The binder covers a patch of strands, loops and a short stretch of helix on an ABC-type transport auxiliary lipoprotein component domain-containing protein from Paraglaciecola. This surface mixes nonpolar and aromatic side chains with polar and charged ones.

Target sequence: MVGLSACSTKPLDVNYYVLSPPKPVEHIKHKDDVRQVKLNKIMLADYLRQSSIAMQVAENQMYFSRQDVWAESLETAILSALLRDLNQNTTIQYSSYQSPDTHTDNISLTIHIESFHASDKSKVVSSGRYWLFDPIKPKKLEKPFYFSLTLEQDGYSHAISQQRQLLSLLAKDIQLELDQWNVTTSQH

Starting sequence of the 66-residue minibinder: SEENETPEAKRERLELIQLIKHAAEKKGGIVSLILSDARGEAKRIGRSPEWLEEVYRRLKREAEAQ

Folding the sequences together gives this model.
């Protein structure tokens, strides 16, 4: 129905999405006397530094949703999701760069997300690289990653759930790498 | 024909048609994501869901006829 009003005020209905569904209270704070892996600020490719949900519609073409947007910055959402997953099923303790830190010997984890979107191959993809640095041994590693999952249902809720799962795959990859590093817990 | 459509209204309609065409040229789950935006834009500019579905079906047939 086309209106003849000189000034249309029909608002665009905006849907806000969170990457992680709400869950019960998170795991209790890590022990202060244990060496930690510090997850630094998440580095994002430029196209990810906006609220519009991105999707790849051709080899070199992106489409940015006008109505379906992230409820918080992807940097914040990815940091929170990764910390949750990294701290599951492990004796290694992971903390945010934002947490107060009295240890100077923490292992540093830096992650650069270069791709994080639904694609025209009906998959969600994540790619980039991460860096690990242990100042004590010393030891360092730079490792690229690429993960994809198939879109099996219609709609943004499923696509976002699959994108959340890509972060779980990344977290598992990092955990397996650090398990090989034999991170030592402090004795106190 | 245009039916006395303003230039601004024509631009909005043509942009929406291009978004619908984008969806018609794709397959799989990505189509539902693009169509979600198309439905919202159609609502914003006063186009019915039936109009959108008809445009989509027409453009889908055209894409498949190639």
């Amino acid at each position: 129905m086309v209106g003849l009003s000189a000034c249309s005020t029909k608002p665009l209905d905006v849907n806000y999405y969170v990457l992680s569904p709400p869950k019960p209270v998170e795991h209790i704070k890590h022990k202060d006397d244990v060496r930690q892996v510090k997850l630094n600020k998440i580095m994002l490719a430029d196209y990810l530094r906006q609220s519009s949900i991105a999707m790849q519609v051709a080899e070199n073409q992106m489409y940015f949703s006008r109505q379906d947007v992230w409820a918080e910055s992807l940097e914040t959402a990815i940091l929170s999701a990764l910390l949750r997953d990294l701290n599951q099923n492990t004796t290694i303790q992971y903390s945010s760069y934002q947490s107060p830190d009295t240890h100077t010997d923490n292992i540093s984890l830096t992650i650069h997300i270069e791709s994080f979107h639904a694609s025209d191959k009906s998959k969600v993809v994540s790619s980039g690289r991460y860096w690990l640095f242990d100042p004590i041994k010393p030891k360092k590693l730079e490792k690229p990653f690429y993960f994809s999952l198939t879109l099996e249902q219609d709609g943004y809720s499923h696509a976002i759930s699959q994108q959340r799962q890509l972060l779980s795959l990344l977290a598992k990859d990092i955990q397996l790498e650090l398990d090989q590093w034999n991170v030592t817990t402090s004795q106190h | 024909s245009e039916e006395n459509e303003t230039p601004e209204a024509k631009r909005e309609r043509l942009e929406l048609i291009q978004l619908i065409k984008h969806a018609a040229e794709k397959k799989g789950g990505i189509v539902s994501l693009i169509l979600s935006d198309a439905r919202g834009e159609a609502k914003r500019i006063g186009r019915s869901p039936e109009w959108l579905e008809e445009v989509y079906r027409r453009l889908k047939r055209e894409a498949e006829a190639q």

All structures and effects here are computed predictions, with nothing measured. Each candidate is built on the template, the best design so far, and compared with it. Replacements are always in the binder, and the residues they touch are the target's.

What does leucine do in place of Lys26, a loop residue that forms a salt bridge with the target's Asp120? It is expected to enhance affinity greatly, and this candidate becomes the template. Leu26 rests on Val57, while the binder's Ile30 gains contact with Val57 and its Ile34 with Met55. Covering this nonpolar strand surface seems worth more than the salt bridge.

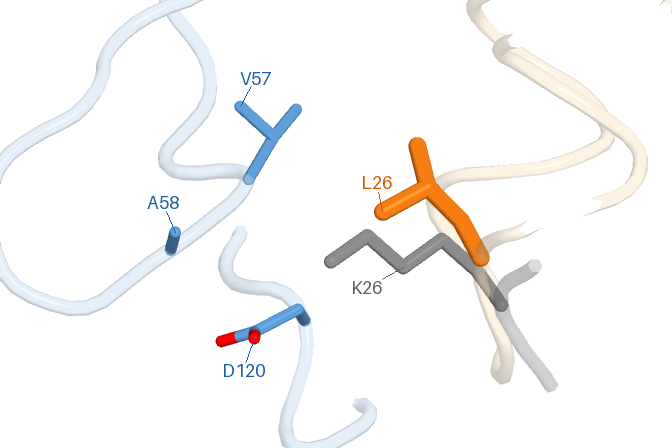
Leucine in place of Lys26 near Val57 and Asp120, with the old side chain gray, the new one orange and target residues blue. Here and below, any dashes link polar atoms that lie close in one sampled model; the description keeps to bonds found in a majority of the models.

How does arginine fare in place of Leu26, which lies against Val57? Binding is predicted to be severely impaired. Arg26 still touches Val57 and hydrogen-bonds to its backbone, but the binder's Ile30 loses Ala118 and its Ile34 loses Met55. Like lysine, arginine probably suits this nonpolar cluster poorly.

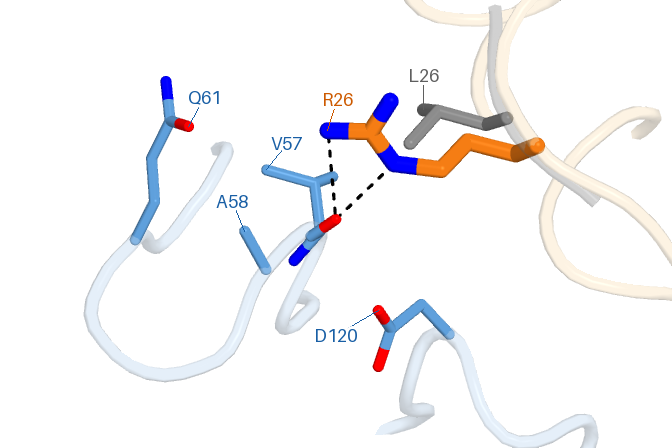
Arginine in place of Leu26, with Val57, Gln61 and Asp120.

Suppose serine stands in place of Lys27, which grazes Asp120, and alanine in place of Ile34, a second-helix residue touching Met55 and Tyr63: what follows? The expected reduction in affinity is large. Ser27 remains marginal, and Ala34 hardly reaches Met55. Lost nonpolar contact is a plausible cause, though neither replacement is tested alone.

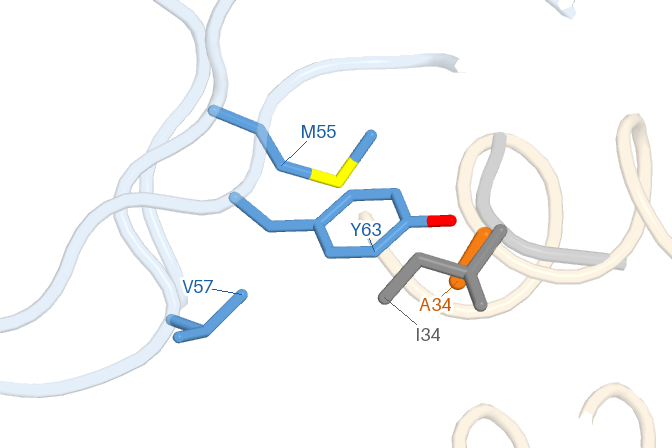
Alanine in place of Ile34, with Met55, Val57 and Tyr63.

What about glutamine in place of Leu19, which meets Tyr63 and Arg66 from the first helix, plus threonine in place of Gly28, a loop residue skimming Ser122? The pair is predicted to impair binding sharply. Both new side chains only brush the same partners. Weaker cover of the Tyr63 ring or the loss of a flexible glycine could be responsible.

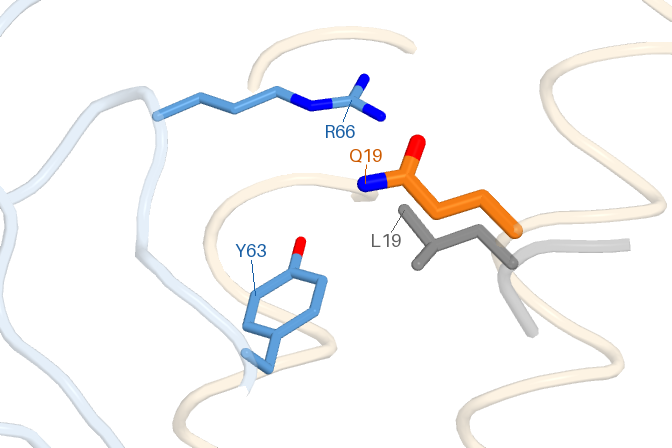
Glutamine in place of Leu19, with Tyr63 and Arg66.

Leu19 touches Tyr63 and Arg66, while the binder's Ser36 hydrogen-bonds to Asp68 and touches Tyr156; what happens with serine in place of Leu19 and arginine in place of Ser36? Affinity is expected to be greatly reduced. No reliable bound arrangement emerges, so new contacts cannot be read. Stripped nonpolar surface at 19 and crowding at 36 are both possible.

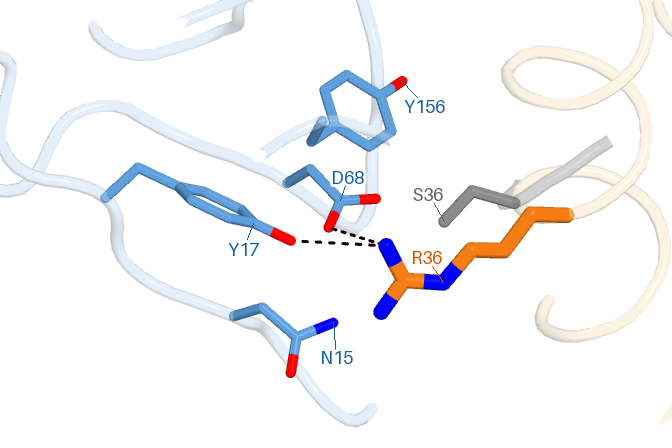
Arginine in place of Ser36, with Asp68 and Tyr156.

What comes of threonine in place of Arg44, which only grazes Lys10 in this template? The candidate is predicted to impair binding substantially. Thr44 skims Lys10, Pro11 and Leu12, while hydrogen bonds rearrange along the second helix, where the binder's Ser36 loses Asp68. The faint contacts at 44 do not explain so large an effect.

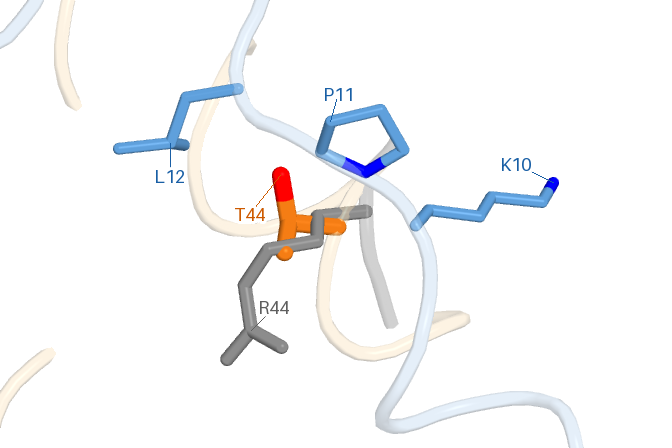
Threonine in place of Arg44, with Lys10, Pro11 and Leu12.

Leu33 sits in the second helix against Met55, Gly155 and Tyr156, so what is the effect of tryptophan in its place? A large reduction in affinity is expected. Trp33 additionally reaches Ala118 and Ala159, but the binder's Ile30 loses Val57 and Ala118. The bulky ring probably displaces its neighbours.

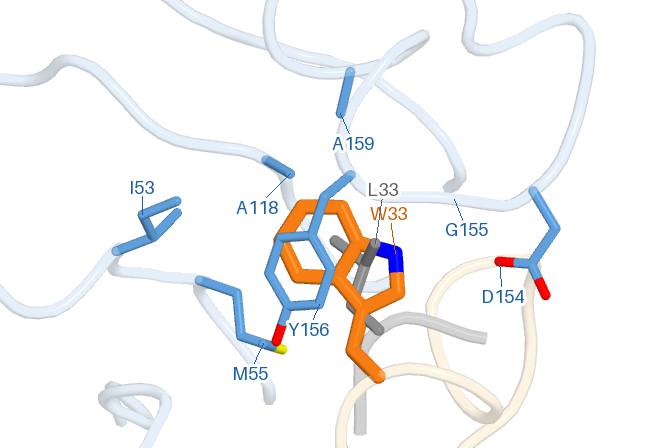
Tryptophan in place of Leu33, with Met55, Ala118, Tyr156 and Ala159.

What results from glutamate in place of Arg11, which has no lasting target contact, and proline in place of Gly29, whose backbone hydrogen-bonds to Ser122? Together they are predicted to improve binding, and both enter the template. Glu11 stays clear of the target, while Pro29 lies against Ser122, Leu151 and Gln153. Proline may add contact and steady the start of the second helix, although the charge reversal at 11 could also contribute.

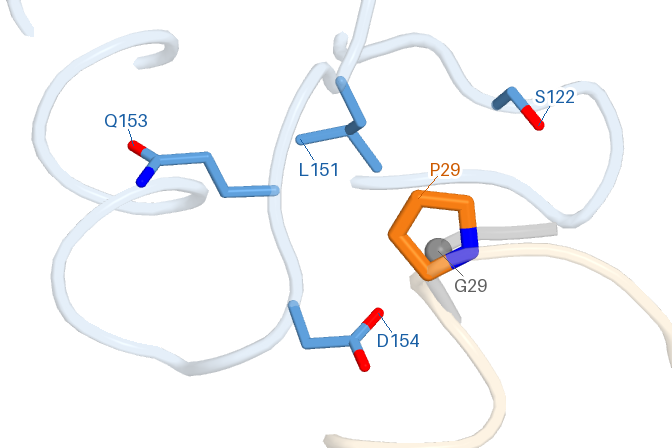
Proline in place of Gly29, with Ser122, Leu151 and Gln153.

How does alanine do in place of Leu33, the partner of Met55, Gly155 and Tyr156? It is predicted to impair binding badly, and the complex can no longer be modelled with confidence. Alanine presumably leaves a hollow where tryptophan crowds, suggesting a site sized for leucine.

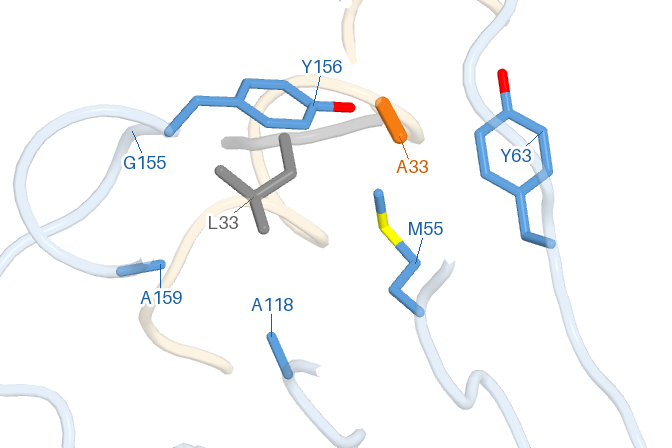
Alanine in place of Leu33, with Met55, Gly155 and Tyr156.

And threonine in place of Pro29, which touches Ser122, Leu151 and Gln153? This replacement is expected to reduce affinity. Thr29 keeps Leu151 and Gln153 and restores the backbone hydrogen bond to Ser122. With such similar contacts, proline's advantage may lie in its rigid ring.

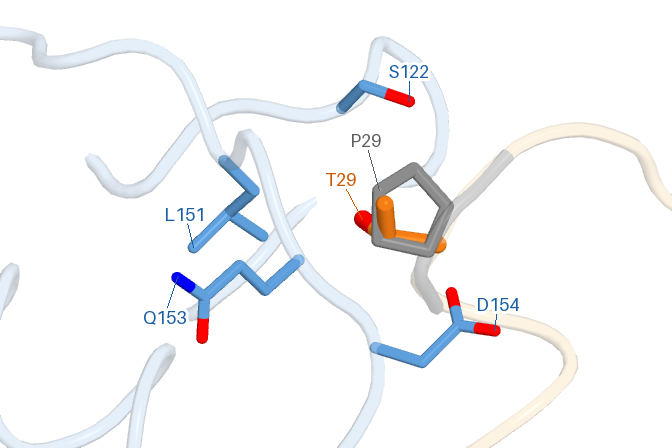
Threonine in place of Pro29, with Ser122, Leu151 and Gln153.

The binder's Ser32 touches Asp154 and hydrogen-bonds to the Gly155 backbone, while its Asp37 hydrogen-bonds to Tyr63 and the Arg66 and Gln67 backbone, close to the like-charged Asp68. What do lysine in place of Ser32 and leucine in place of Asp37 bring? Binding is predicted to be strongly impaired. Lys32 forms a salt bridge with Asp154, and Leu37 meets Met55, Tyr63, Ser65 and Tyr156. The original hydrogen bonds vanish at both positions, and either loss may matter.

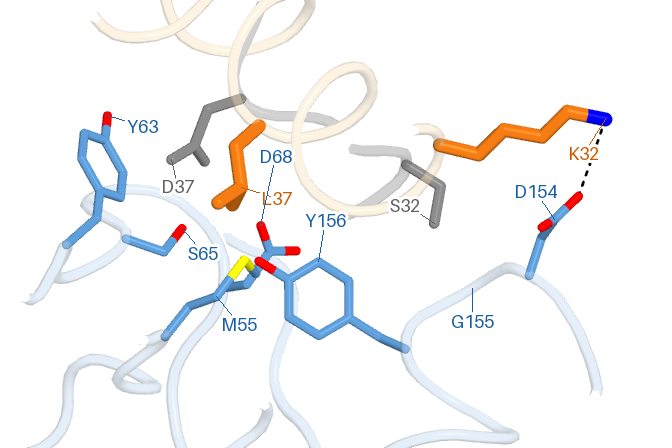
Lysine in place of Ser32 and leucine in place of Asp37, with Tyr63, Ser65, Asp154 and Tyr156.

What if histidine alone goes in place of Asp37, beside Tyr63 and the Ser65 to Gln67 loop? Affinity is expected to be reduced. His37 touches Met55, Tyr63 and Ser65 and hydrogen-bonds to Tyr156, but the binder's Leu26 slips from Val57 to Asp120. The ring may fit too awkwardly for removal of the charge to pay off.

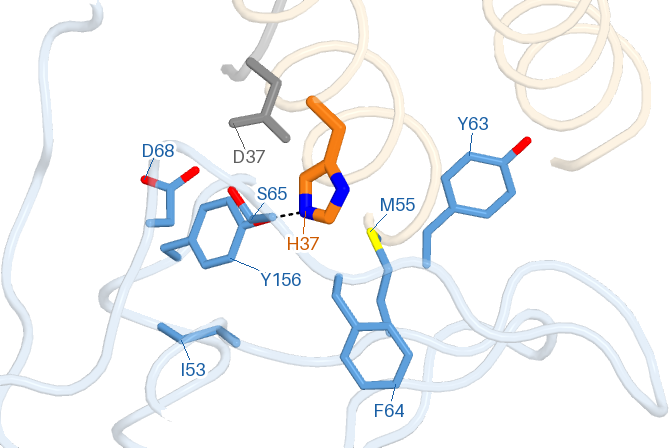
Histidine in place of Asp37, with Met55, Tyr63, Ser65 and Tyr156.

How does asparagine compare in place of the same Asp37, hydrogen-bonded to Tyr63 near Asp68? It is expected to enhance affinity and is carried into the template. Asn37 touches Met55 and Tyr63 and hydrogen-bonds to Ser65 and Tyr156, while the binder's Leu26 keeps Val57. The amide likely relieves repulsion from Asp68 while preserving aspartate's size and capacity for hydrogen bonding.

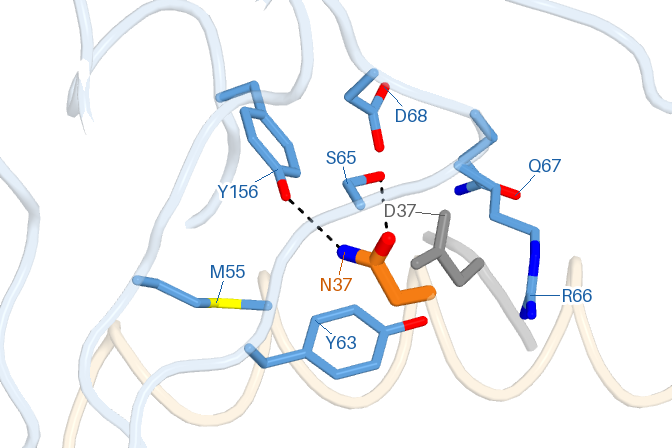
Asparagine in place of Asp37, with Tyr63, Ser65, Asp68 and Tyr156.

What happens with tryptophan in place of Leu33, against Met55, Gly155 and Tyr156, and serine in place of Asn37, bonded to Ser65 and Tyr156? The combination is predicted to impair binding heavily. Trp33 spreads to Ile53, Ala118 and Ala159, and Ser37 keeps Tyr156 but loses Ser65 and Met55. Tryptophan is unfavorable alone as well, and a smaller neighbour apparently does not rescue it.

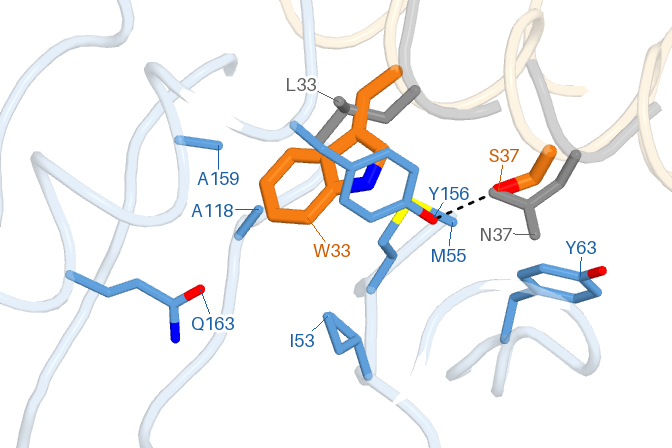
Tryptophan in place of Leu33 and serine in place of Asn37, with Ile53, Met55, Tyr63 and Tyr156.

Arg44 now lies against Leu12 and the like-charged Arg66; what does tryptophan do in its place? Affinity is expected to be sharply reduced. Trp44 finds no stable partner and the binder shifts, its Ile34 leaving Met55 and its Ser36 leaving Gln67. Given the threonine result too, arginine's long, flexible chain may help seat this end of the helix.

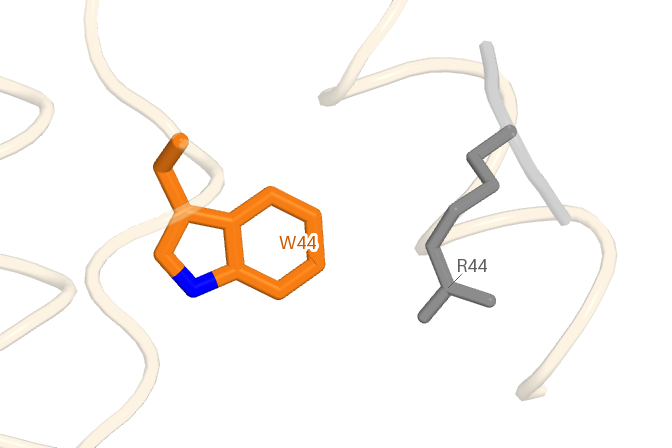
Tryptophan in place of Arg44, with the old binder laid onto the new pose and no target residue near enough to draw.

What is the effect of methionine in place of His22, which touches Val57 and hydrogen-bonds to Gln61, with glutamine in place of Lys27, whose backbone bonds to Ser122? This candidate is predicted to impair binding. Met22 meets Val57 and Tyr63 without the Gln61 bond, Gln27 merely brushes Asp120, and the binder's Ile30 loses Ala118 and Ser122. These lost contacts may explain it, but the two replacements cannot be separated.

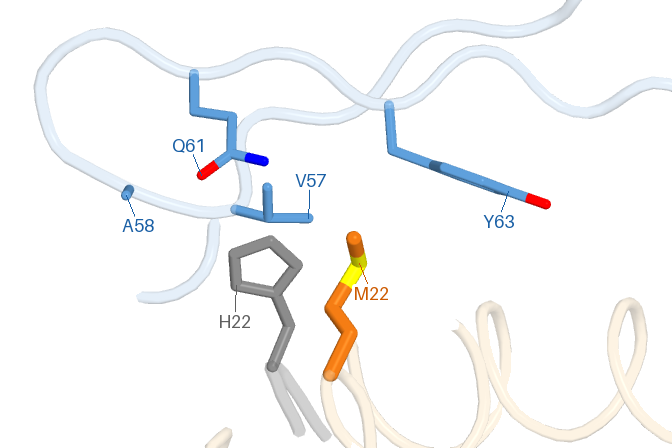
Methionine in place of His22, with Val57, Gln61 and Tyr63.

The best design carries Glu11, Leu26, Pro29 and Asn37. It is expected to enhance affinity greatly over the start, and its interface is predicted with confidence.

Final sequence: SEENETPEAKEERLELIQLIKHAAELKGPIVSLILSNARGEAKRIGRSPEWLEEVYRRLKREAEAQ

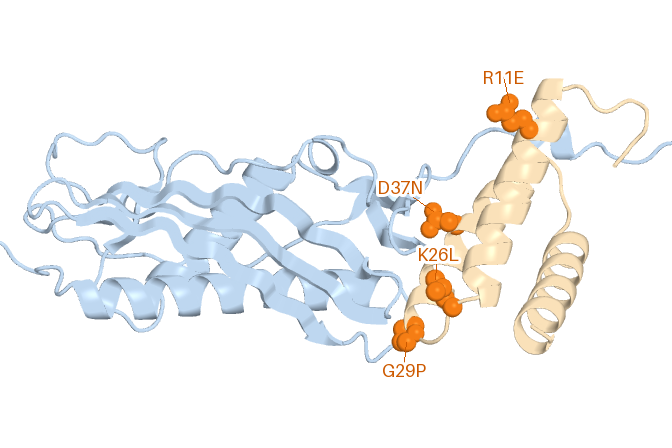
The final complex, with the target pale blue, the binder pale orange and side chains that differ from the start as orange spheres.

The predictions favor a binder that covers the target's Met55, Val57, Tyr63 and Tyr156 with medium-sized nonpolar side chains. Leucine at 26 and 33 has the clearest support, with Leu19, Ile30 and Ile34 completing the cover. Around this core they favor proline at 29 against Leu151 and Gln153, a neutral amide at 37 between Ser65 and Tyr156, and arginine at 44. The binder's His22, Ser32 and Ser36 supply hydrogen bonds, though each is changed only in a paired candidate. They disfavor positive charge at 26, a much larger or smaller residue at 33, an acid or a ring at 37, and threonine or tryptophan at 44.